# A nanobody against a DUF1292 protein

A leucine on the target's last helix lies at the heart of this site, with other nonpolar side chains beside it and polar ones around the rim. The target is a DUF1292 domain-containing protein from Clostridiaceae, and the binder is a nanobody. All structures and outcomes here are computed predictions, which real binding may not follow.

Target sequence: METNRLISVINQKGEKVDLEFIDSIKVDGNEYVIAGPKDSNEAYAYKSMIKNGETVYLSIGEGEEFRKVLQKYNQH

Starting nanobody: QLQLVESGGGLVQAGGSLRLSCTASGSTYLMGWFRQGPGKEREFVAYIDSDGSITYYADSVKGRFTISRDNAKNTLYLQMNSLKSEDTAVYYCAANRRRGNIVFVWGKGTRVTVSS

The two are predicted to dock like this:
Amino acid sequence: METNRLISVINQKGEKVDLEFIDSIKVDGNEYVIAGPKDSNEAYAYKSMIKNGETVYLSIGEGEEFRKVLQKYNQH
Amino acid sequence: QLQLVESGGGLVQAGGSLRLSCTASGSTYLMGWFRQGPGKEREFVAYIDSDGSITYYADSVKGRFTISRDNAKNTLYLQMNSLKSEDTAVYYCAANRRRGNIVFVWGKGTRVTVSS
Repeated sequence: METNRLISVINQKGEKVDLEFIDSIKVDGNEYVIAGPKDSNEAYAYKSMIKNGETVYLSIGEGEEFRKVLQKYNQH
Repeated sequence: QLQLVESGGGLVQAGGSLRLSCTASGSTYLMGWFRQGPGKEREFVAYIDSDGSITYYADSVKGRFTISRDNAKNTLYLQMNSLKSEDTAVYYCAANRRRGNIVFVWGKGTRVTVSS
């Protein structure tokens, strides 16, 4: 991807933050966006969901869902 | 930056055992093992959370491999028992430094060859 865009995600505290979009992946029928702080090598996964007719990106915790996303993202 | 150094690879007969180690140059959060067999994509093997309380294994190794860590030594282990020829691969240590970060730092790998 040549151009990075900002997306608004909802972090674990329920706050909206803008992160740089990196990628999207699908795991077990759910869509996740991968995004991180600008000028950082960090990346975090957020679940794509529809709320009140709008797409929102919610944090996914650190349980089984996180582990499946982590595994899928790092398998190559 | 964080460096990961694997050791313990070698040649072993099918049915045998081998223990891999990975020493990190600094603190880590999540740690895990991946492997890449001849002509195959890199695949997940196991991972362990920061205090060792949660582990997860690929189905292909469950019951045969045990992941553990010693945080005092910044060292990750993989005990591999009942080895099969299918376990032949380069084994890579992987870790992140921050909770929730899905980008791993990778070691250079240690080669395991399981002979029939």

Numbering runs sequentially along each chain, with no antibody scheme. That leucine, target L70, meets binder L30, I102 and F104. Binder I102 also touches target I34, A43, F66 and Y73, which form a pocket with L70, while its backbone hydrogen-bonds to A43 and N74. Binder R98 and R99 form salt bridges with target E42 and E62, respectively. We compare each variant with the working design, the best so far.

## The pocket and the helix

Is predicted binding weaker or stronger with I102Y+F104I? Much weaker. Binder I102 occupies the pocket and F104 lies against target L70 and N74, but the variant has no reliable placement on the target. Tyrosine may be too bulky for the pocket, though we cannot separate the two changes. We keep the starting design.

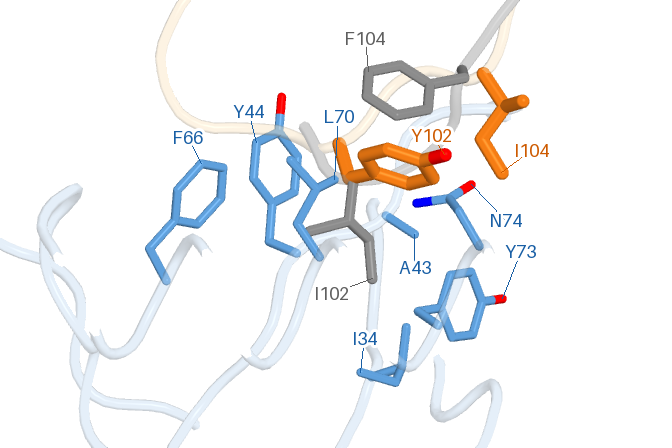
I102Y+F104I is laid onto the earlier pose, with old side chains in gray, new ones in orange, and target residues including A43, L70 and N74 in blue. Dashes in these pictures mark polar contacts in a single prediction; a bond that most other predictions lack is treated as absent in the text.

Does predicted binding rise after F104L? Yes, it rises. Leucine touches target L70 and N74 just as phenylalanine does, so the contacts alone do not explain the gain. Perhaps a smaller, branched side chain settles more easily against the helix. F104L enters the working design.

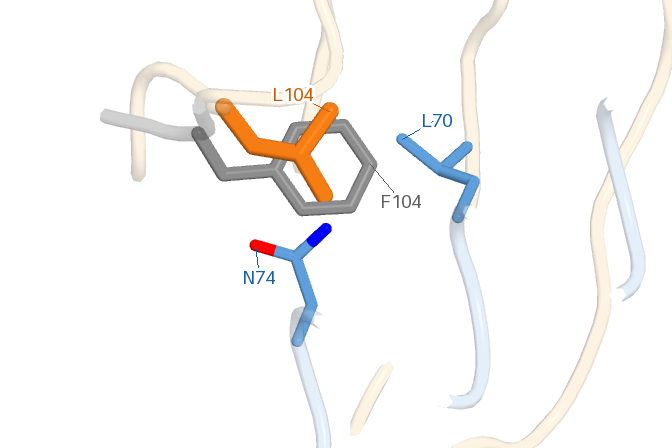
F104L is shown beside target L70 and N74.

Say we put L30D+I102L into the binder: gain, loss, or no real change? A large predicted loss. Binder L30 rests on target F66 and L70, with I102 in the pocket, whereas the variant cannot be placed with confidence. Burying aspartate's charge against that oily patch is a plausible cause, though position 102 changes too. Neither change stays.

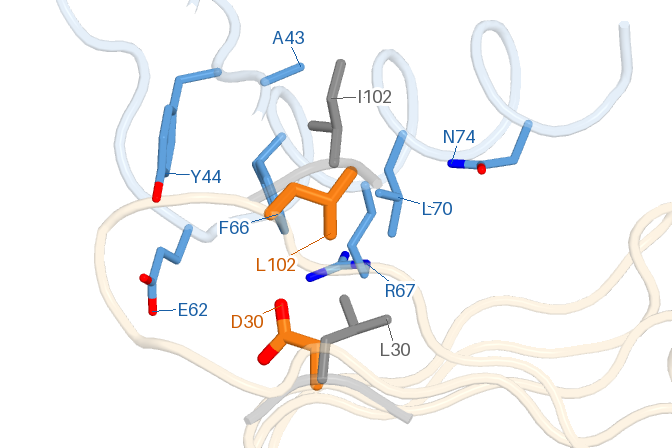
L30D+I102L is superimposed on the earlier pose, near target A43, F66 and L70.

## The rim of the site

Weaker or stronger: the binder with R99P+V103R? Stronger, the prediction says. Binder P99 gives up the salt bridge to target E62 and only grazes it and Y44. Meanwhile, binder R103 keeps valine's contact with target A43 and reaches N41, hydrogen-bonding to its backbone. That longer polar reach may help, as may proline's stiffening of the loop. We carry both forward.

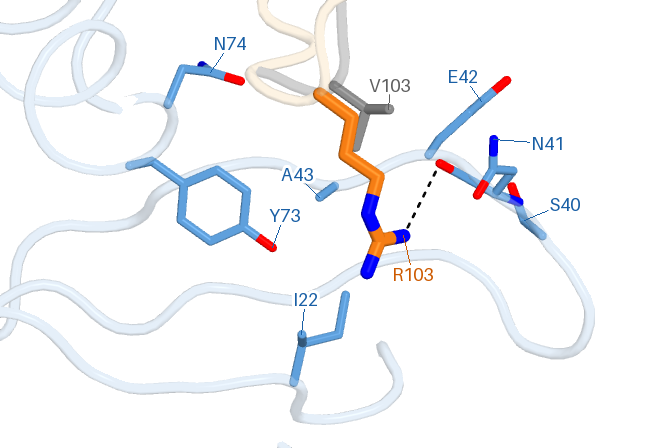
V103R appears with target N41, E42 and A43.

Is binding expected to rise after N101M+R103Q+L104H? No, it stays about flat. Binder M101 still touches target E42 and Y44 but loses the hydrogen bond to A43, while binder Q103 bonds to the backbones of target N41 and A43. Binder H104 keeps leucine's partners and adds a backbone hydrogen bond to target N74. Gains and losses may cancel, and the working design stands.

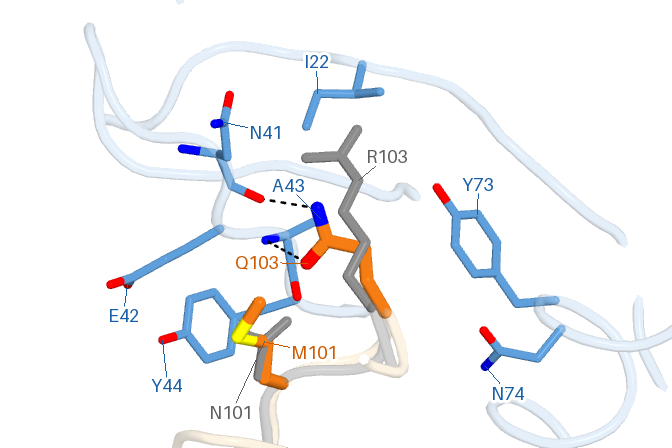
N101M and R103Q are shown near target N41, E42, A43 and Y44.

Suppose we introduce I54K+L104F: do we gain, lose, or stay level? We lose predicted binding. Binder I54 only brushes target R67, and K54 has no lasting partner. Binder F104 meets target L70 and N74 as leucine does. Since this reverses the earlier favorable F104L, phenylalanine is the likelier cause, although lysine near the target's arginine could contribute. We keep neither.

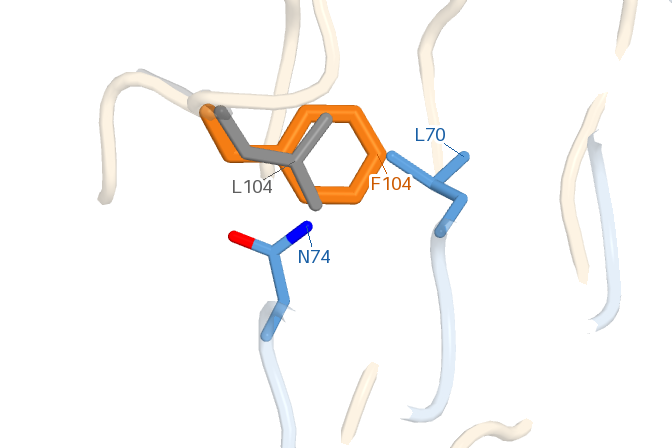
L104F is drawn against target L70 and N74.

Does Y47N+G100Y make modelled binding weaker or stronger? Neither. Binder N47 loses tyrosine's contact with target L70 but stays against R67 and hydrogen-bonds to it. Binder Y100 retains glycine's backbone bond to target E62 and adds contacts with Q12, Y44 and G61. The added surface may merely offset what is lost, and the pair is not adopted.

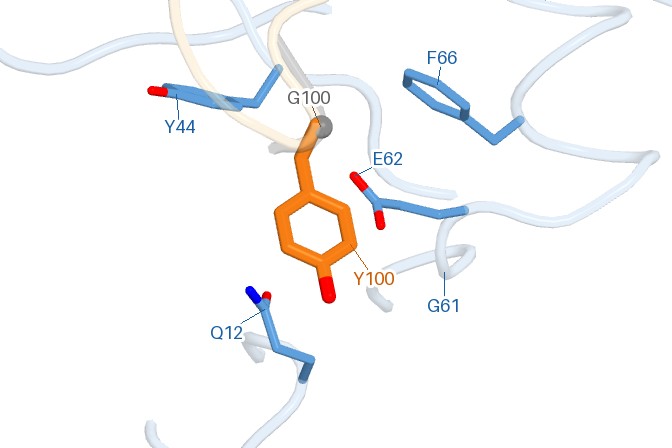
G100Y is shown among target Q12, Y44, G61 and E62.

Does computed binding rise after N101F? No, it falls. Phenylalanine still lies against target E42 and Y44, but its ring cannot supply asparagine's hydrogen bond to the A43 backbone. Binder R98 also loses its salt bridge to target E42. Because the M101 variant lacks the same hydrogen bond and holds level, disturbance of neighbors by the rigid ring may be part of the cost. N101 stays.

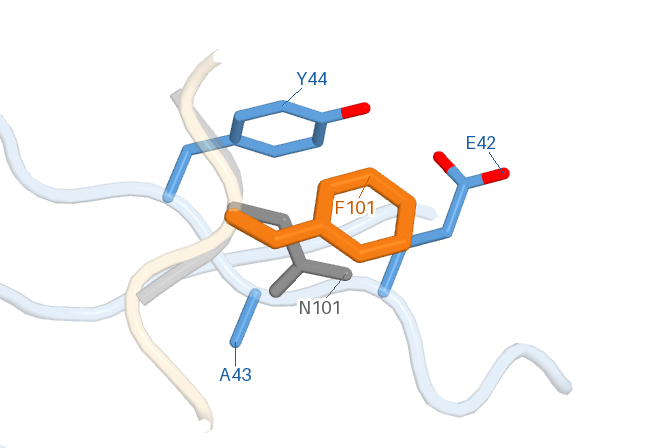
N101F appears beside target E42, A43 and Y44.

Say we make R103K: gain, loss, or no real change? No real change is predicted. Lysine loses arginine's contact with target A43 but still touches and hydrogen-bonds to N41. Both side chains are long, positive hydrogen-bond donors, which may explain why either serves. The working design keeps R103.

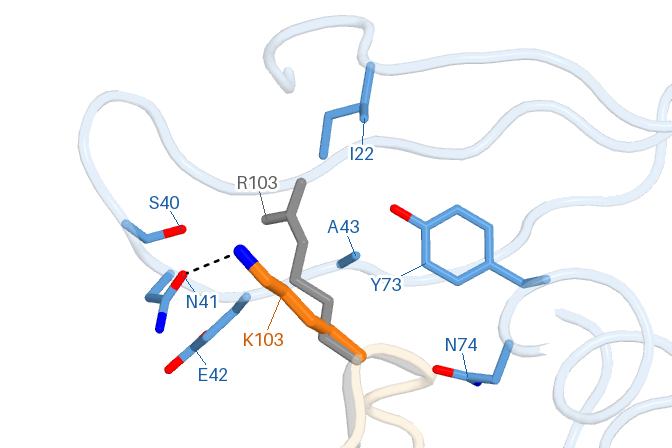
R103K is drawn with target S40, N41 and A43.

## The pocket and its surroundings

Weaker or stronger: the binder with I102L alone? Neither, by prediction. Leucine preserves isoleucine's pocket contacts and backbone bonds and also reaches target Y44, A45 and V69, while binder R103 loses its bond to the target N41 backbone. The pocket appears to accept either isomer, which points toward L30D as the trouble in the earlier pair. We retain I102.

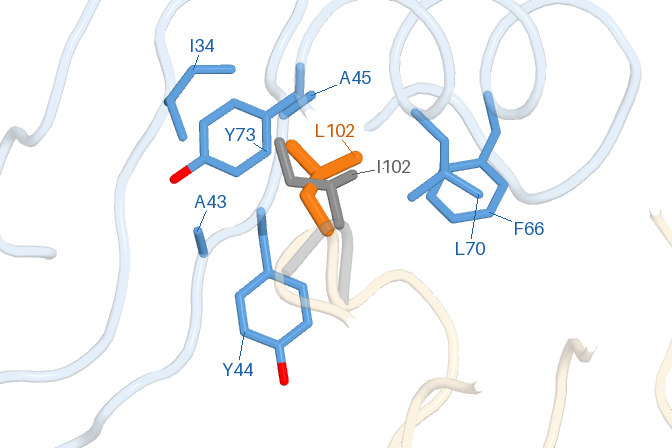
I102L is shown among target I34, A43, F66, L70 and Y73.

Should we expect binding to rise after L30A+D49N? Yes, it is predicted to rise greatly. The contacts offer little explanation. Binder L30 by now only skims target F66, R67 and L70, A30 skims F66 and L70, and binder position 49 has no steady partner before or after. Less bulk or the removal of a negative charge near an acidic target might help. Both changes join the working design.

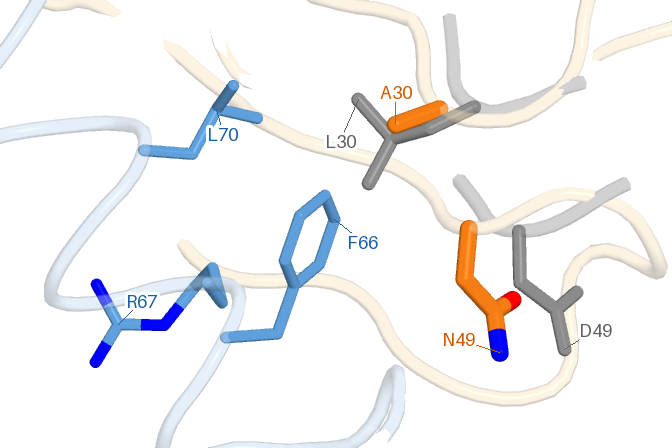
L30A+D49N is shown with target F66, R67 and L70.

Suppose we build in T55I+R97S+I102V: gain, loss, or much the same? A predicted gain. Binder V102 keeps isoleucine's backbone bonds and pocket partners except target A45, while binder positions 55 and 97 make no sustained contact in either form. Elsewhere, binder I54 now meets target G63, and binder G100 loses its bond to target E62. Valine seems large enough for the pocket, but no single change can take the credit. All three go forward.

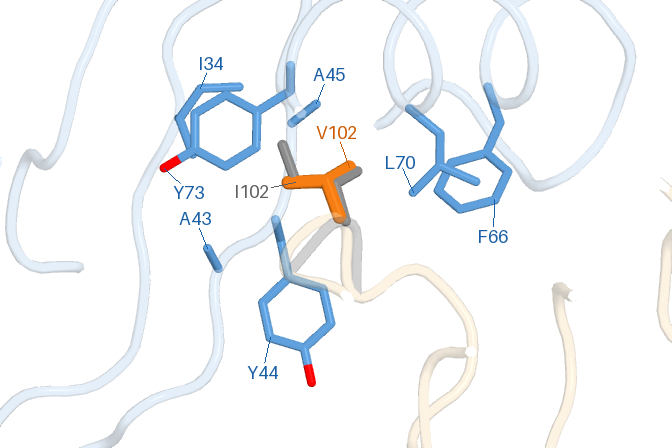
I102V appears among target I34, A43, A45, F66 and L70.

Is the binder with V102A+L104W predicted to be weaker or stronger? Much weaker. Alanine keeps the backbone bonds to target A43 and N74 but loses all of valine's packing in the pocket. Binder W104 still touches target L70 and N74. An underfilled pocket is a likely cause, though tryptophan also adds bulk where leucine outperforms phenylalanine. We discard the pair.

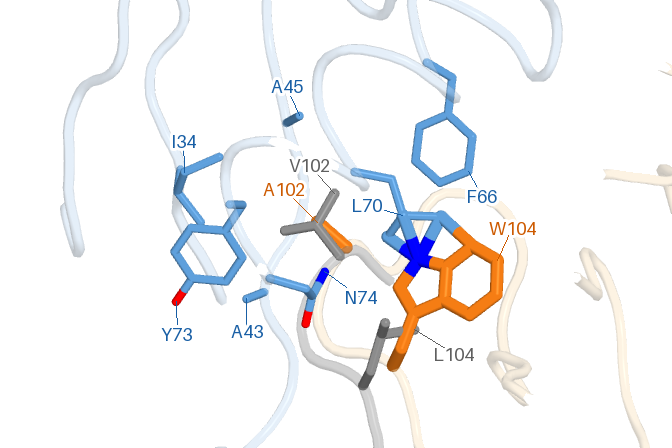
V102A+L104W is drawn near target I34, A43, L70 and N74.

Does modelled binding rise after N101R+V102Y? No, it falls steeply. Binder Y102 loses valine's contact with target I34 while reaching Y44, A45 and V69. Binder R101 bonds to the backbone of target N41, where asparagine bonds to that of A43. Tyrosine's size and hydroxyl may suit the pocket poorly, but once again it is not tested alone. The working design is unchanged.

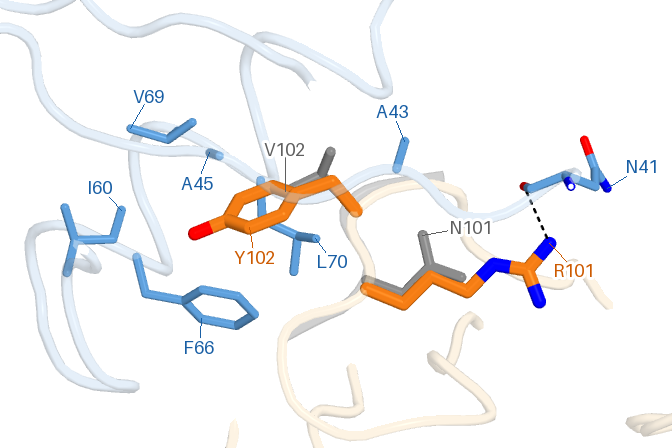
N101R+V102Y is shown with target N41, A43, F66, V69 and L70.

## The two flanks of the pocket

Say we introduce Y47V+R103W: gain, loss, or no real change? A large loss in computed binding. Binder V47 touches target R67 but no longer L70. Binder W103 spreads over target I22, N41, E42 and A43, without arginine's hydrogen bonds to N41. Either the shortened reach or the lost polar bonds could be responsible, and we take neither change.

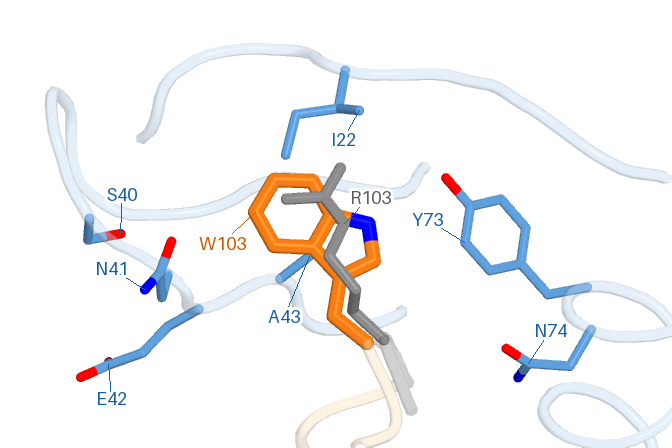
R103W appears beside target I22, N41, E42 and A43.

Weaker or stronger: the binder with Y47N+R103Y? Much weaker in the prediction. Binder Y47 rests on target R67 and L70, and binder R103 bonds to target N41, but the variant finds no dependable pose. Y47N also occurs in an earlier variant that holds level, so suspicion falls on the ring at 103, although G100Y may compensate in that earlier case. Neither change is kept.

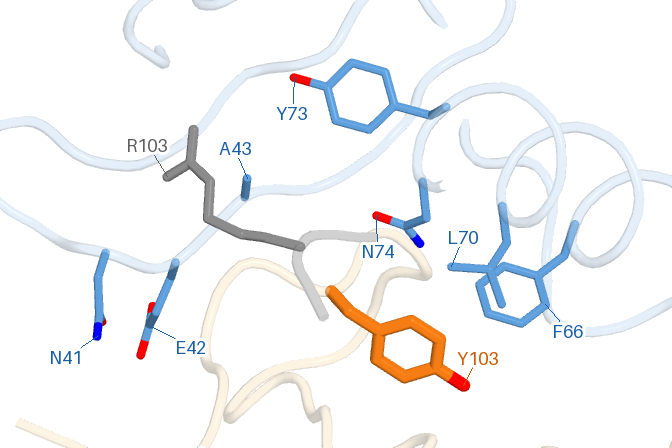
R103Y is drawn with target N41, E42, A43 and Y73.

## The whole interface

The best design carries L30A+D49N+T55I+R97S+R99P+I102V+V103R+F104L and is predicted to bind far better than the starting nanobody.

Final sequence: QLQLVESGGGLVQAGGSLRLSCTASGSTYAMGWFRQGPGKEREFVAYINSDGSIIYYADSVKGRFTISRDNAKNTLYLQMNSLKSEDTAVYYCAANSRPGNVRLVWGKGTRVTVSS

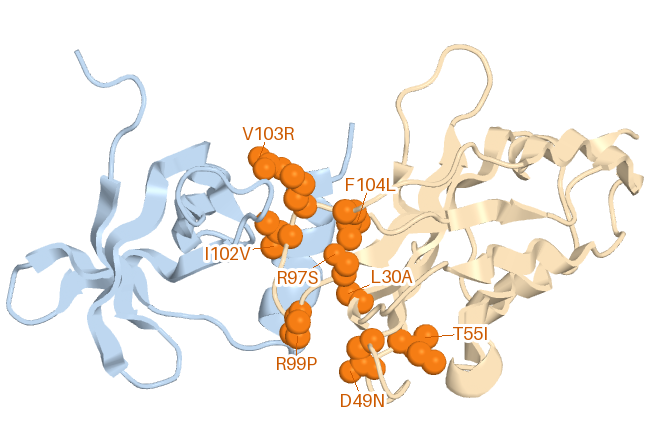
The final complex shows the target in pale blue and the binder in pale orange, with side chains that differ from the start as orange spheres.

What, then, does this target want? The predictions favor an interface built on binder positions 101 to 104. Position 102 takes a medium aliphatic side chain, valine, isoleucine or leucine, with its backbone bonded to target A43 and N74. Asparagine at 101 bonds to the target A43 backbone, a long polar donor such as arginine or lysine at 103 reaches target N41, and leucine at 104 suits target L70 and N74.

Around this core, binder R98 pairs with target E42, while binder F34, F44, Y47, Y56 and W106 lie along the helix. L30A+D49N is strongly favored as a pair despite making little contact. The predictions argue against phenylalanine at 101 or 104. With less certainty, because these changes come only in combinations, they also discourage alanine or tyrosine at 102, aromatic rings at 103, tryptophan at 104 and aspartate at 30.